# Side-chain changes in a minibinder against a DUF4440 protein

A tryptophan in a loop near the C-terminus marked the binding site on this DUF4440 domain-containing protein from Actinomycetes, the target of a 73-residue minibinder. All structures were computed, and shifts in binding were judged by a prediction model's score rather than by experiment.

Target sequence: MTFLPETGYVPTDEDRASLDAWFAAYDAHSAKRDIQAMADLAVFPLNLVSDDSAGNGRSAQWDREQYVGTMTHVMGEGPQDITFDSTRTPVFLSPAMAVVFTDSTMTANGESTQLRYADILVKRDGKWAFQTMIQGGWGDNL

Starting binder sequence: EEVLDDPFDLYFYIRRQFGRQLPEMAMFPIAKAMFGDAPVEVAGLTVDVRGDEVVVRDRDDPDNEVRARLRRR

That tryptophan, target Trp138, met Met25, Phe28 and Pro29 of the binder's second helix. The binder's first helix laid Phe8, Tyr11 and Phe12 against target Met106. Each mutant was compared with the parent sequence, meaning the best design up to that point.

## p.Val42Leu

The change p.Val42Leu, in the binder's first strand, gave a large predicted gain. Valine had only grazed target Asn141, whereas leucine rested against target Trp138, and binder Ala43 gained a backbone hydrogen bond to target Asp140. The extra carbon probably brought a nonpolar surface within reach of the indole ring. Leu42 was carried forward.

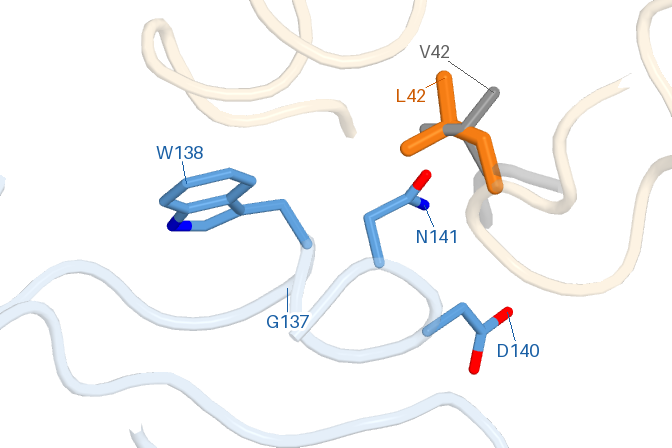
The p.Val42Leu site, with the old side chain gray, the new one orange, and target Gly137, Trp138, Asp140 and Asn141 blue. These views use one predicted model apiece and draw its polar contacts as dashes; the discussion ignores those that don't recur across predictions.

## p.Asp9Gly and p.Phe12Trp

The first-helix pair p.Asp9Gly and p.Phe12Trp was far inferior by the score. Asp9 had hydrogen-bonded to target Asn109, and Phe12 had covered target Met106 and Glu111 through Thr113. The mutant could not be placed reliably. Glycine may have loosened the helix, or tryptophan may have been too bulky.

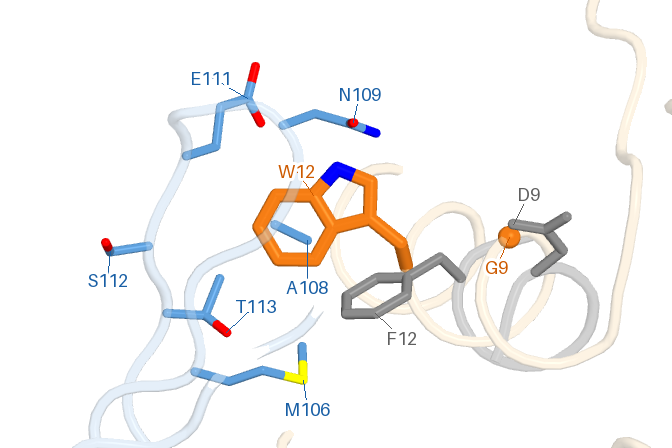
The changes p.Asp9Gly and p.Phe12Trp, with target Met106, Asn109, Glu111 and Thr113.

## p.Arg59Val

A large predicted loss followed p.Arg59Val, in a binder loop. Arginine had hydrogen-bonded to target Ser53, but valine found no lasting partner, and binder Gly44 lost its backbone bond to target Asp140. A short nonpolar side chain seemed ill suited to this polar edge.

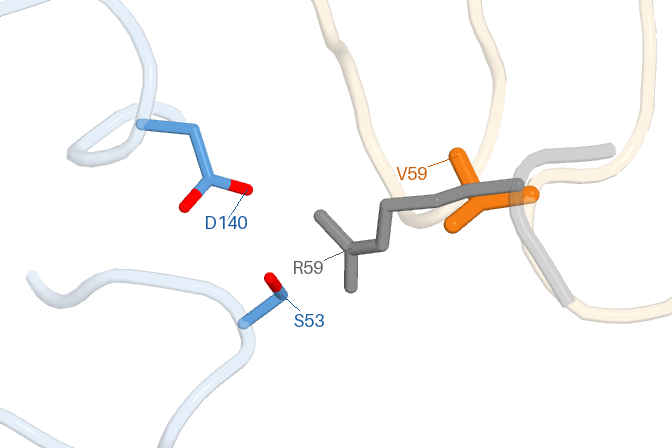
The change p.Arg59Val, with target Ser53 and Asp140.

## p.Phe8Leu

With p.Phe8Leu, in the first helix, the binder was far inferior by the score. The ring had sat among target Val74, Gln80, Ile82, Met106 and Ala108, and no trustworthy complex emerged without it. Leucine may have been too small for this broad, mostly hydrophobic patch.

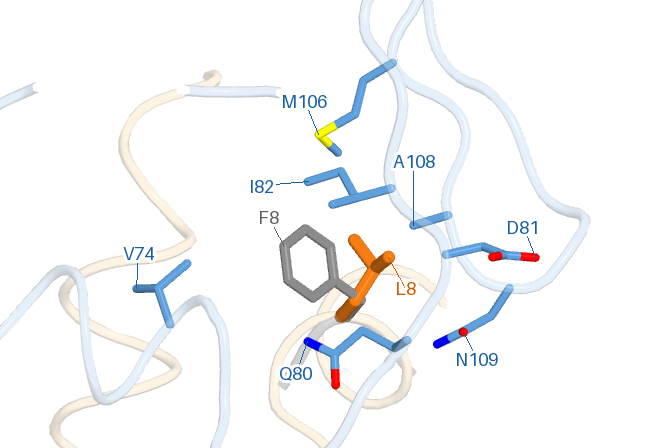
The change p.Phe8Leu overlaid on the parent's pose, with target Val74, Ile82, Met106 and Ala108.

## p.Arg15Leu

The first-helix change p.Arg15Leu brought a large predicted loss. Arginine had hydrogen-bonded to target Thr113, which a leucine side chain cannot do. The mutant's placement was uncertain, so the missing bond was only a plausible cause.

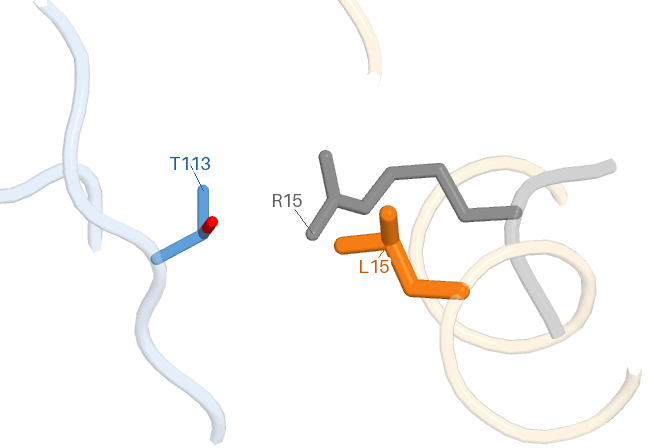
The change p.Arg15Leu, with target Thr113.

## p.Gly44Leu

The loop mutant p.Gly44Leu proved far inferior by the score. The glycine backbone had bonded to target Asp140, and the leucine version had no dependable bound arrangement. Glycine can adopt backbone angles that strain other residues, and this loop may have needed that freedom.

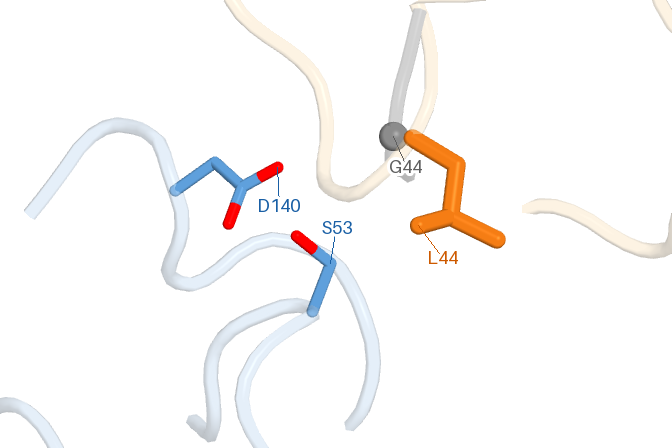
The change p.Gly44Leu overlaid on the parent's pose, with target Ser53 and Asp140.

## p.Glu24Tyr and p.Gly44Trp

Combining p.Glu24Tyr with p.Gly44Trp produced a large predicted loss. Glu24, in the second helix, had lain against target Phe84 and Leu115 with a backbone bond to Gln135, while Gly44 had bonded to target Asp140. The new complex was too uncertain to interpret. Losing the glycine could have sufficed, as in the preceding mutant, so tyrosine's own effect remained unknown.

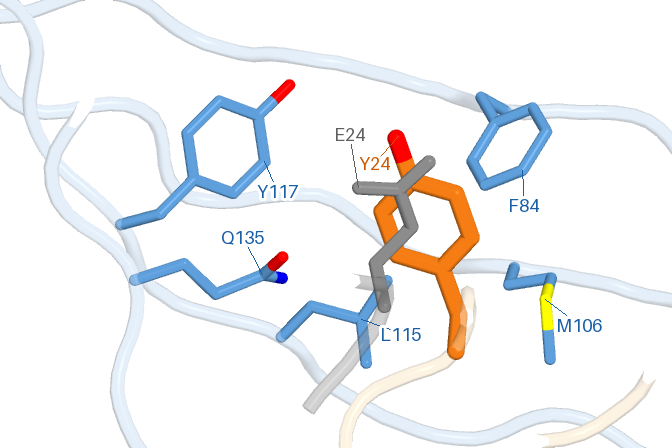
The change p.Glu24Tyr, with target Phe84, Leu115, Tyr117 and Gln135.

## p.Pro23Val

By the score, p.Pro23Val was far inferior to the parent sequence. Proline, just before the second helix, had nestled along target Gln135 through Trp138, and the mutant lacked a credible placement. The rigid ring may have held the neighbouring binder backbone in position to bond with target Gln135.

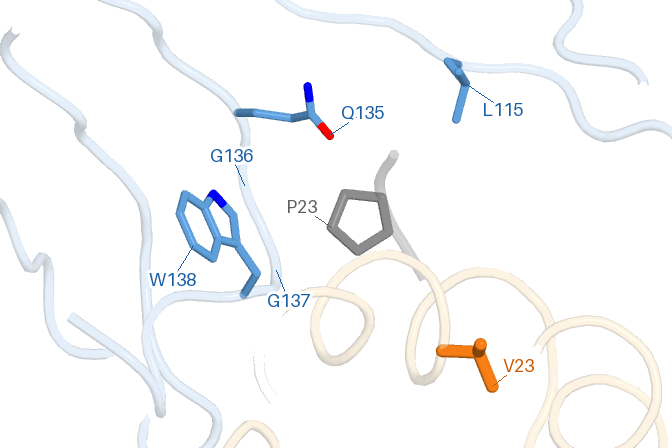
The change p.Pro23Val overlaid on the parent's pose, with target Gln135 through Trp138.

## p.Arg59Gln

The loop change p.Arg59Gln led to a large predicted loss. No reliable model showed what became of the bond to target Ser53. Glutamine is polar but shorter and uncharged, suggesting that polarity alone was insufficient here.

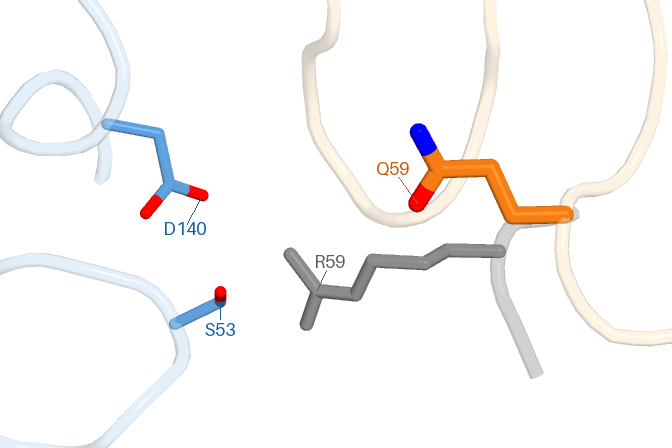
The change p.Arg59Gln, with target Ser53 and Asp140.

## p.Arg59Lys

The mutant p.Arg59Lys was inferior by the score. Lysine lost the bond to target Ser53 and made no consistent contact of its own. The loss was smaller than with valine or glutamine, perhaps because a positive charge remained near target Asp140.

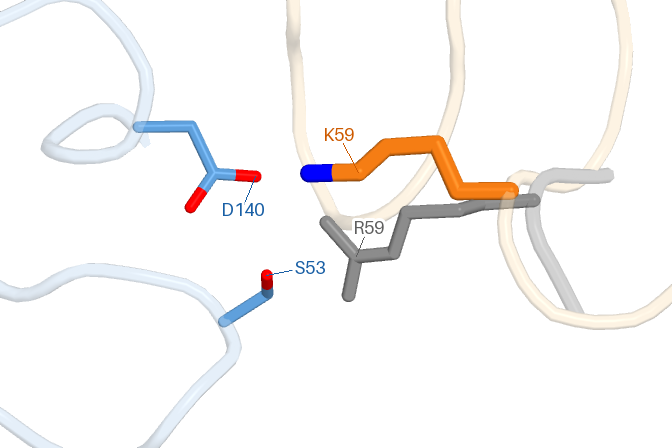
The change p.Arg59Lys, with target Ser53 and Asp140.

## p.Phe8Met

A predicted loss came with p.Phe8Met. Methionine kept target Ile82, Met106 and Ala108 and added Pro79, but gave up Val74 and Gln80. Binder Phe12 also came away from target Met106. A flexible chain apparently filled this patch less well than a flat ring.

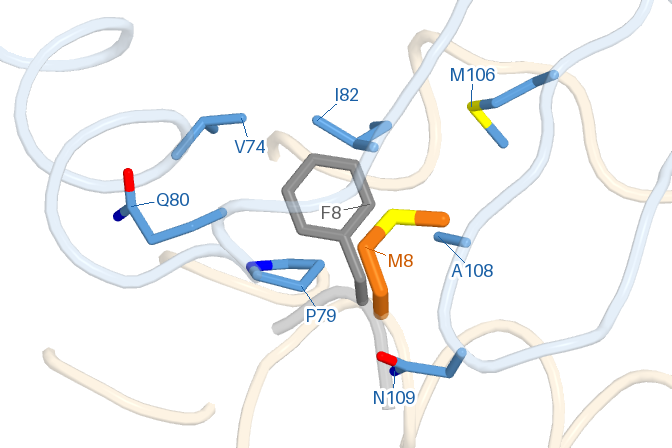
The change p.Phe8Met, with target Val74, Pro79, Ile82 and Met106.

## p.Met27Leu

The second-helix change p.Met27Leu was superior by the score. Methionine had touched target Val74, while leucine met both Val74 and Met106. Its branched end probably bridged these nonpolar side chains better. Leu27 joined Leu42 in the parent sequence.

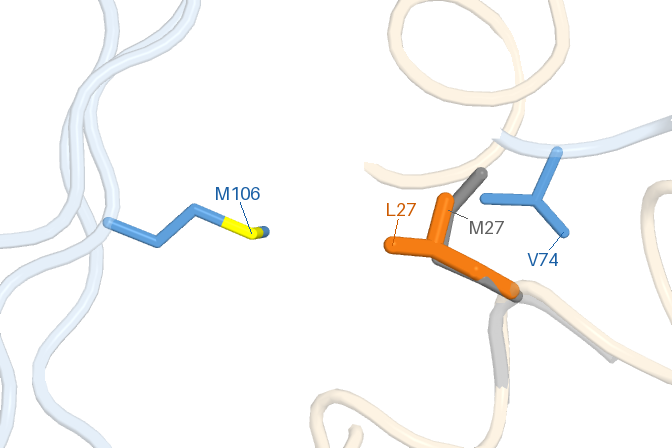
The change p.Met27Leu, with target Val74 and Met106.

## p.Arg15Gln and p.Glu24Leu

Together, p.Arg15Gln and p.Glu24Leu yielded a predicted gain, and both were kept. Gln15 preserved the hydrogen bond to target Thr113. Leu24 gave up glutamate's side-chain bond to target Gln135, retained the backbone bond, and added target Tyr117 to its contacts with Phe84 and Leu115. Binder Gln21 gained a bond to the backbone of target Gln114, while Leu27 left target Met106. Leucine plausibly suited its hydrophobic surroundings better than a carboxylate, but neither change was tested alone.

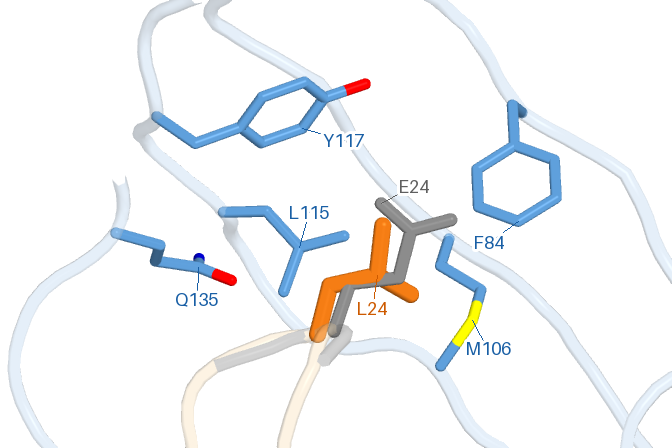
The change p.Glu24Leu, with target Phe84, Leu115, Tyr117 and Gln135.

## p.Pro7Ile

The score was essentially unchanged by p.Pro7Ile, early in the first helix. Contact moved from target Glu77 to Val74, but binder Phe8 and Ala31 both lost touch with Val74. These shifts may have cancelled out, and Pro7 stayed.

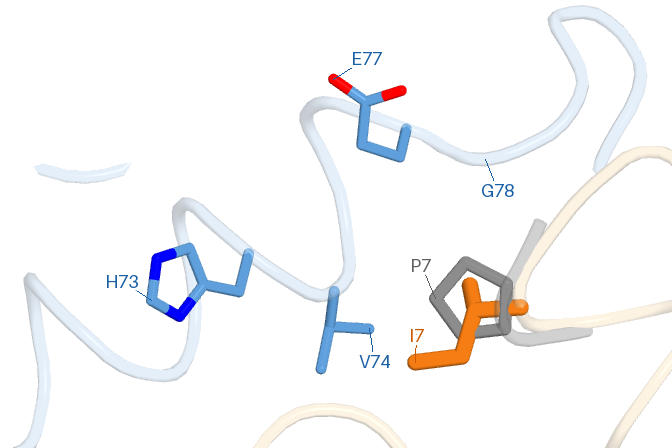
The change p.Pro7Ile, with target His73, Val74 and Glu77.

## p.Asp9Thr and p.Glu41Pro

The mutant carrying p.Asp9Thr and p.Glu41Pro was far inferior by the score. Asp9 had bonded to target Asn109, whereas Glu41 had merely brushed target Asp140 and Asn141. No convincing complex was predicted. Proline may have disturbed the first strand, or threonine the bond to Asn109, and the pairing left the cause open.

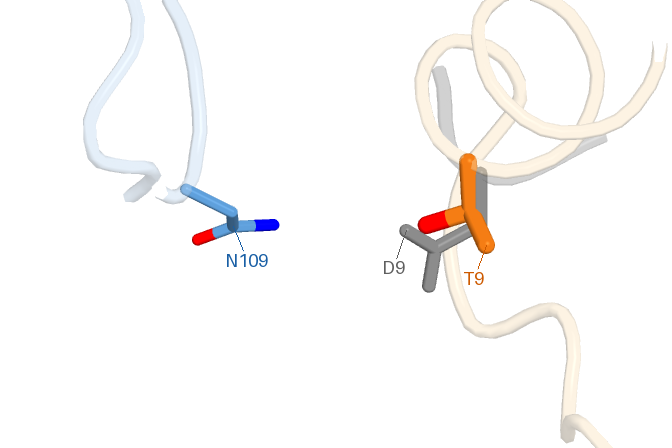
The change p.Asp9Thr, with target Asn109.

## p.Pro7Asn

Neither a clear predicted gain nor a loss came from p.Pro7Asn, and it was not adopted. Asparagine traded proline's contact with target Glu77 for a hydrogen bond to the backbone of target Val74, amid gains and losses of packing elsewhere. The position appeared to tolerate quite different chemistries.

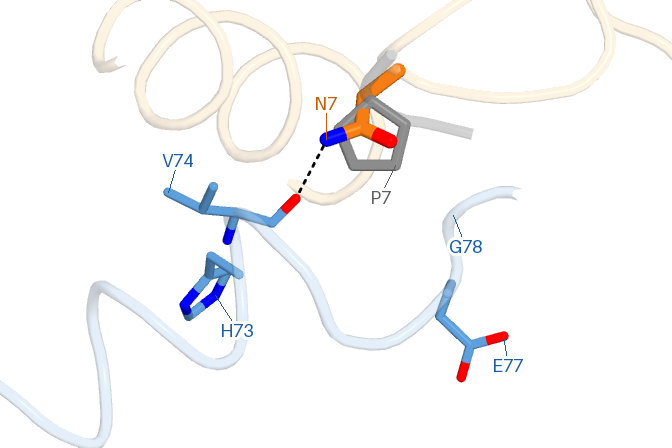
The change p.Pro7Asn, with target Val74, Glu77 and Gly78.

## p.Met25Leu

The second-helix mutant p.Met25Leu scored about level with the parent sequence. Leucine reproduced the contacts with target Met133, Gln135 and Trp138, including the backbone bond to Gln135. Either hydrophobic side chain seemed adequate, and Met25 remained.

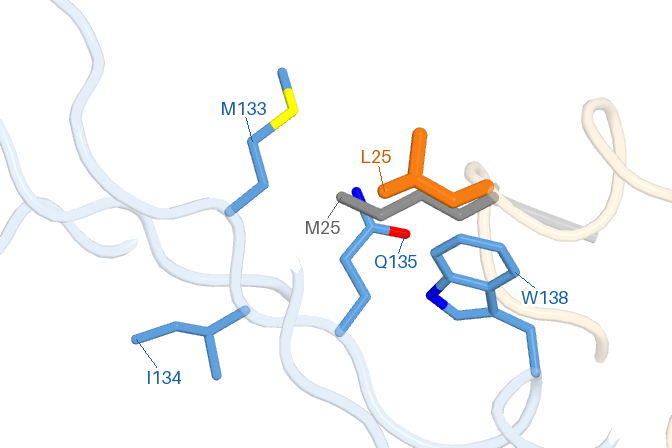
The change p.Met25Leu, with target Met133, Gln135 and Trp138.

## p.Arg59Lys in the updated parent sequence

This time p.Arg59Lys left the score about the same, and arginine was retained. Lysine lost both the bond to target Ser53 and a salt bridge that arginine had by now formed with target Asp140. Binder Glu41 also came near the like charge of Asp140. The contacts did not explain why this parent tolerated the change.

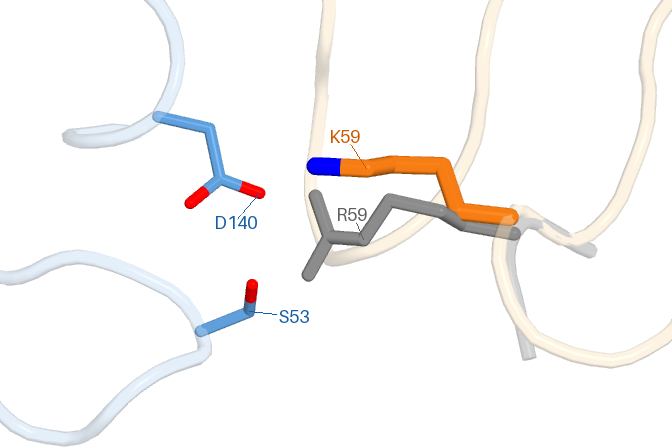
The change p.Arg59Lys, with target Ser53 and Asp140.

## p.Leu22Ala and p.Gly44Tyr

The loop changes p.Leu22Ala and p.Gly44Tyr caused a large predicted loss. Binder position 22 only skimmed target Leu115 in either form. Tyr44 lost glycine's backbone bond to target Asp140, and binder Ala43 and Arg59 also lost their links to that residue. This pointed toward the glycine replacement, although a contribution from alanine could not be excluded.

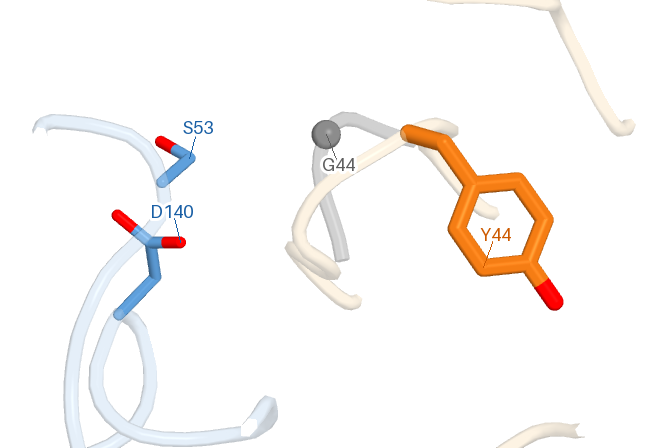
The change p.Gly44Tyr, with target Ser53 and Asp140.

## The design with p.Arg15Gln, p.Glu24Leu, p.Met27Leu and p.Val42Leu

The best design overall carried these four changes. It was far superior to the start by the score, and its interface was predicted with confidence.

Final binder sequence: EEVLDDPFDLYFYIQRQFGRQLPLMALFPIAKAMFGDAPVELAGLTVDVRGDEVVVRDRDDPDNEVRARLRRR

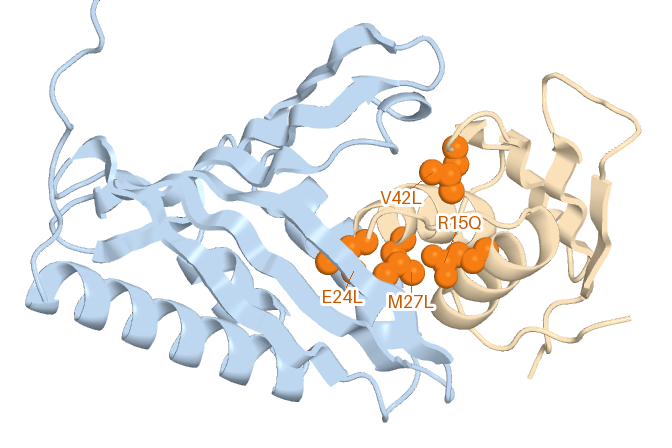
The whole final complex, with the target pale blue, the binder pale orange, and the side chains that differ from the start as orange spheres.

The predictions favored a hydrophobic centre. Binder Pro23, Met25, Phe28, Pro29 and Leu42 surrounded target Trp138, with leucine preferred over valine at 42 and acceptable at 25. Leucine was favored at binder position 27, beside target Val74, and an aromatic ring at position 8, against target Ile82 and Met106. Binder Leu24, favored jointly with Gln15, faced target Phe84, Leu115 and Tyr117.

At the rim, the predictions favored a hydrogen-bonding side chain at binder position 15 for target Thr113, glycine at 44 for the backbone bond to target Asp140, and a positive charge at 59, most dependably arginine. Binder position 7 was permissive. The predictions argued against bulk at 44, valine at 23, leucine at 15, aliphatic replacements for Phe8 and neutral residues at 59. Binder Asp9, Phe12, Leu22 and Glu41 changed only within inferior pairs, so their individual requirements remained unresolved.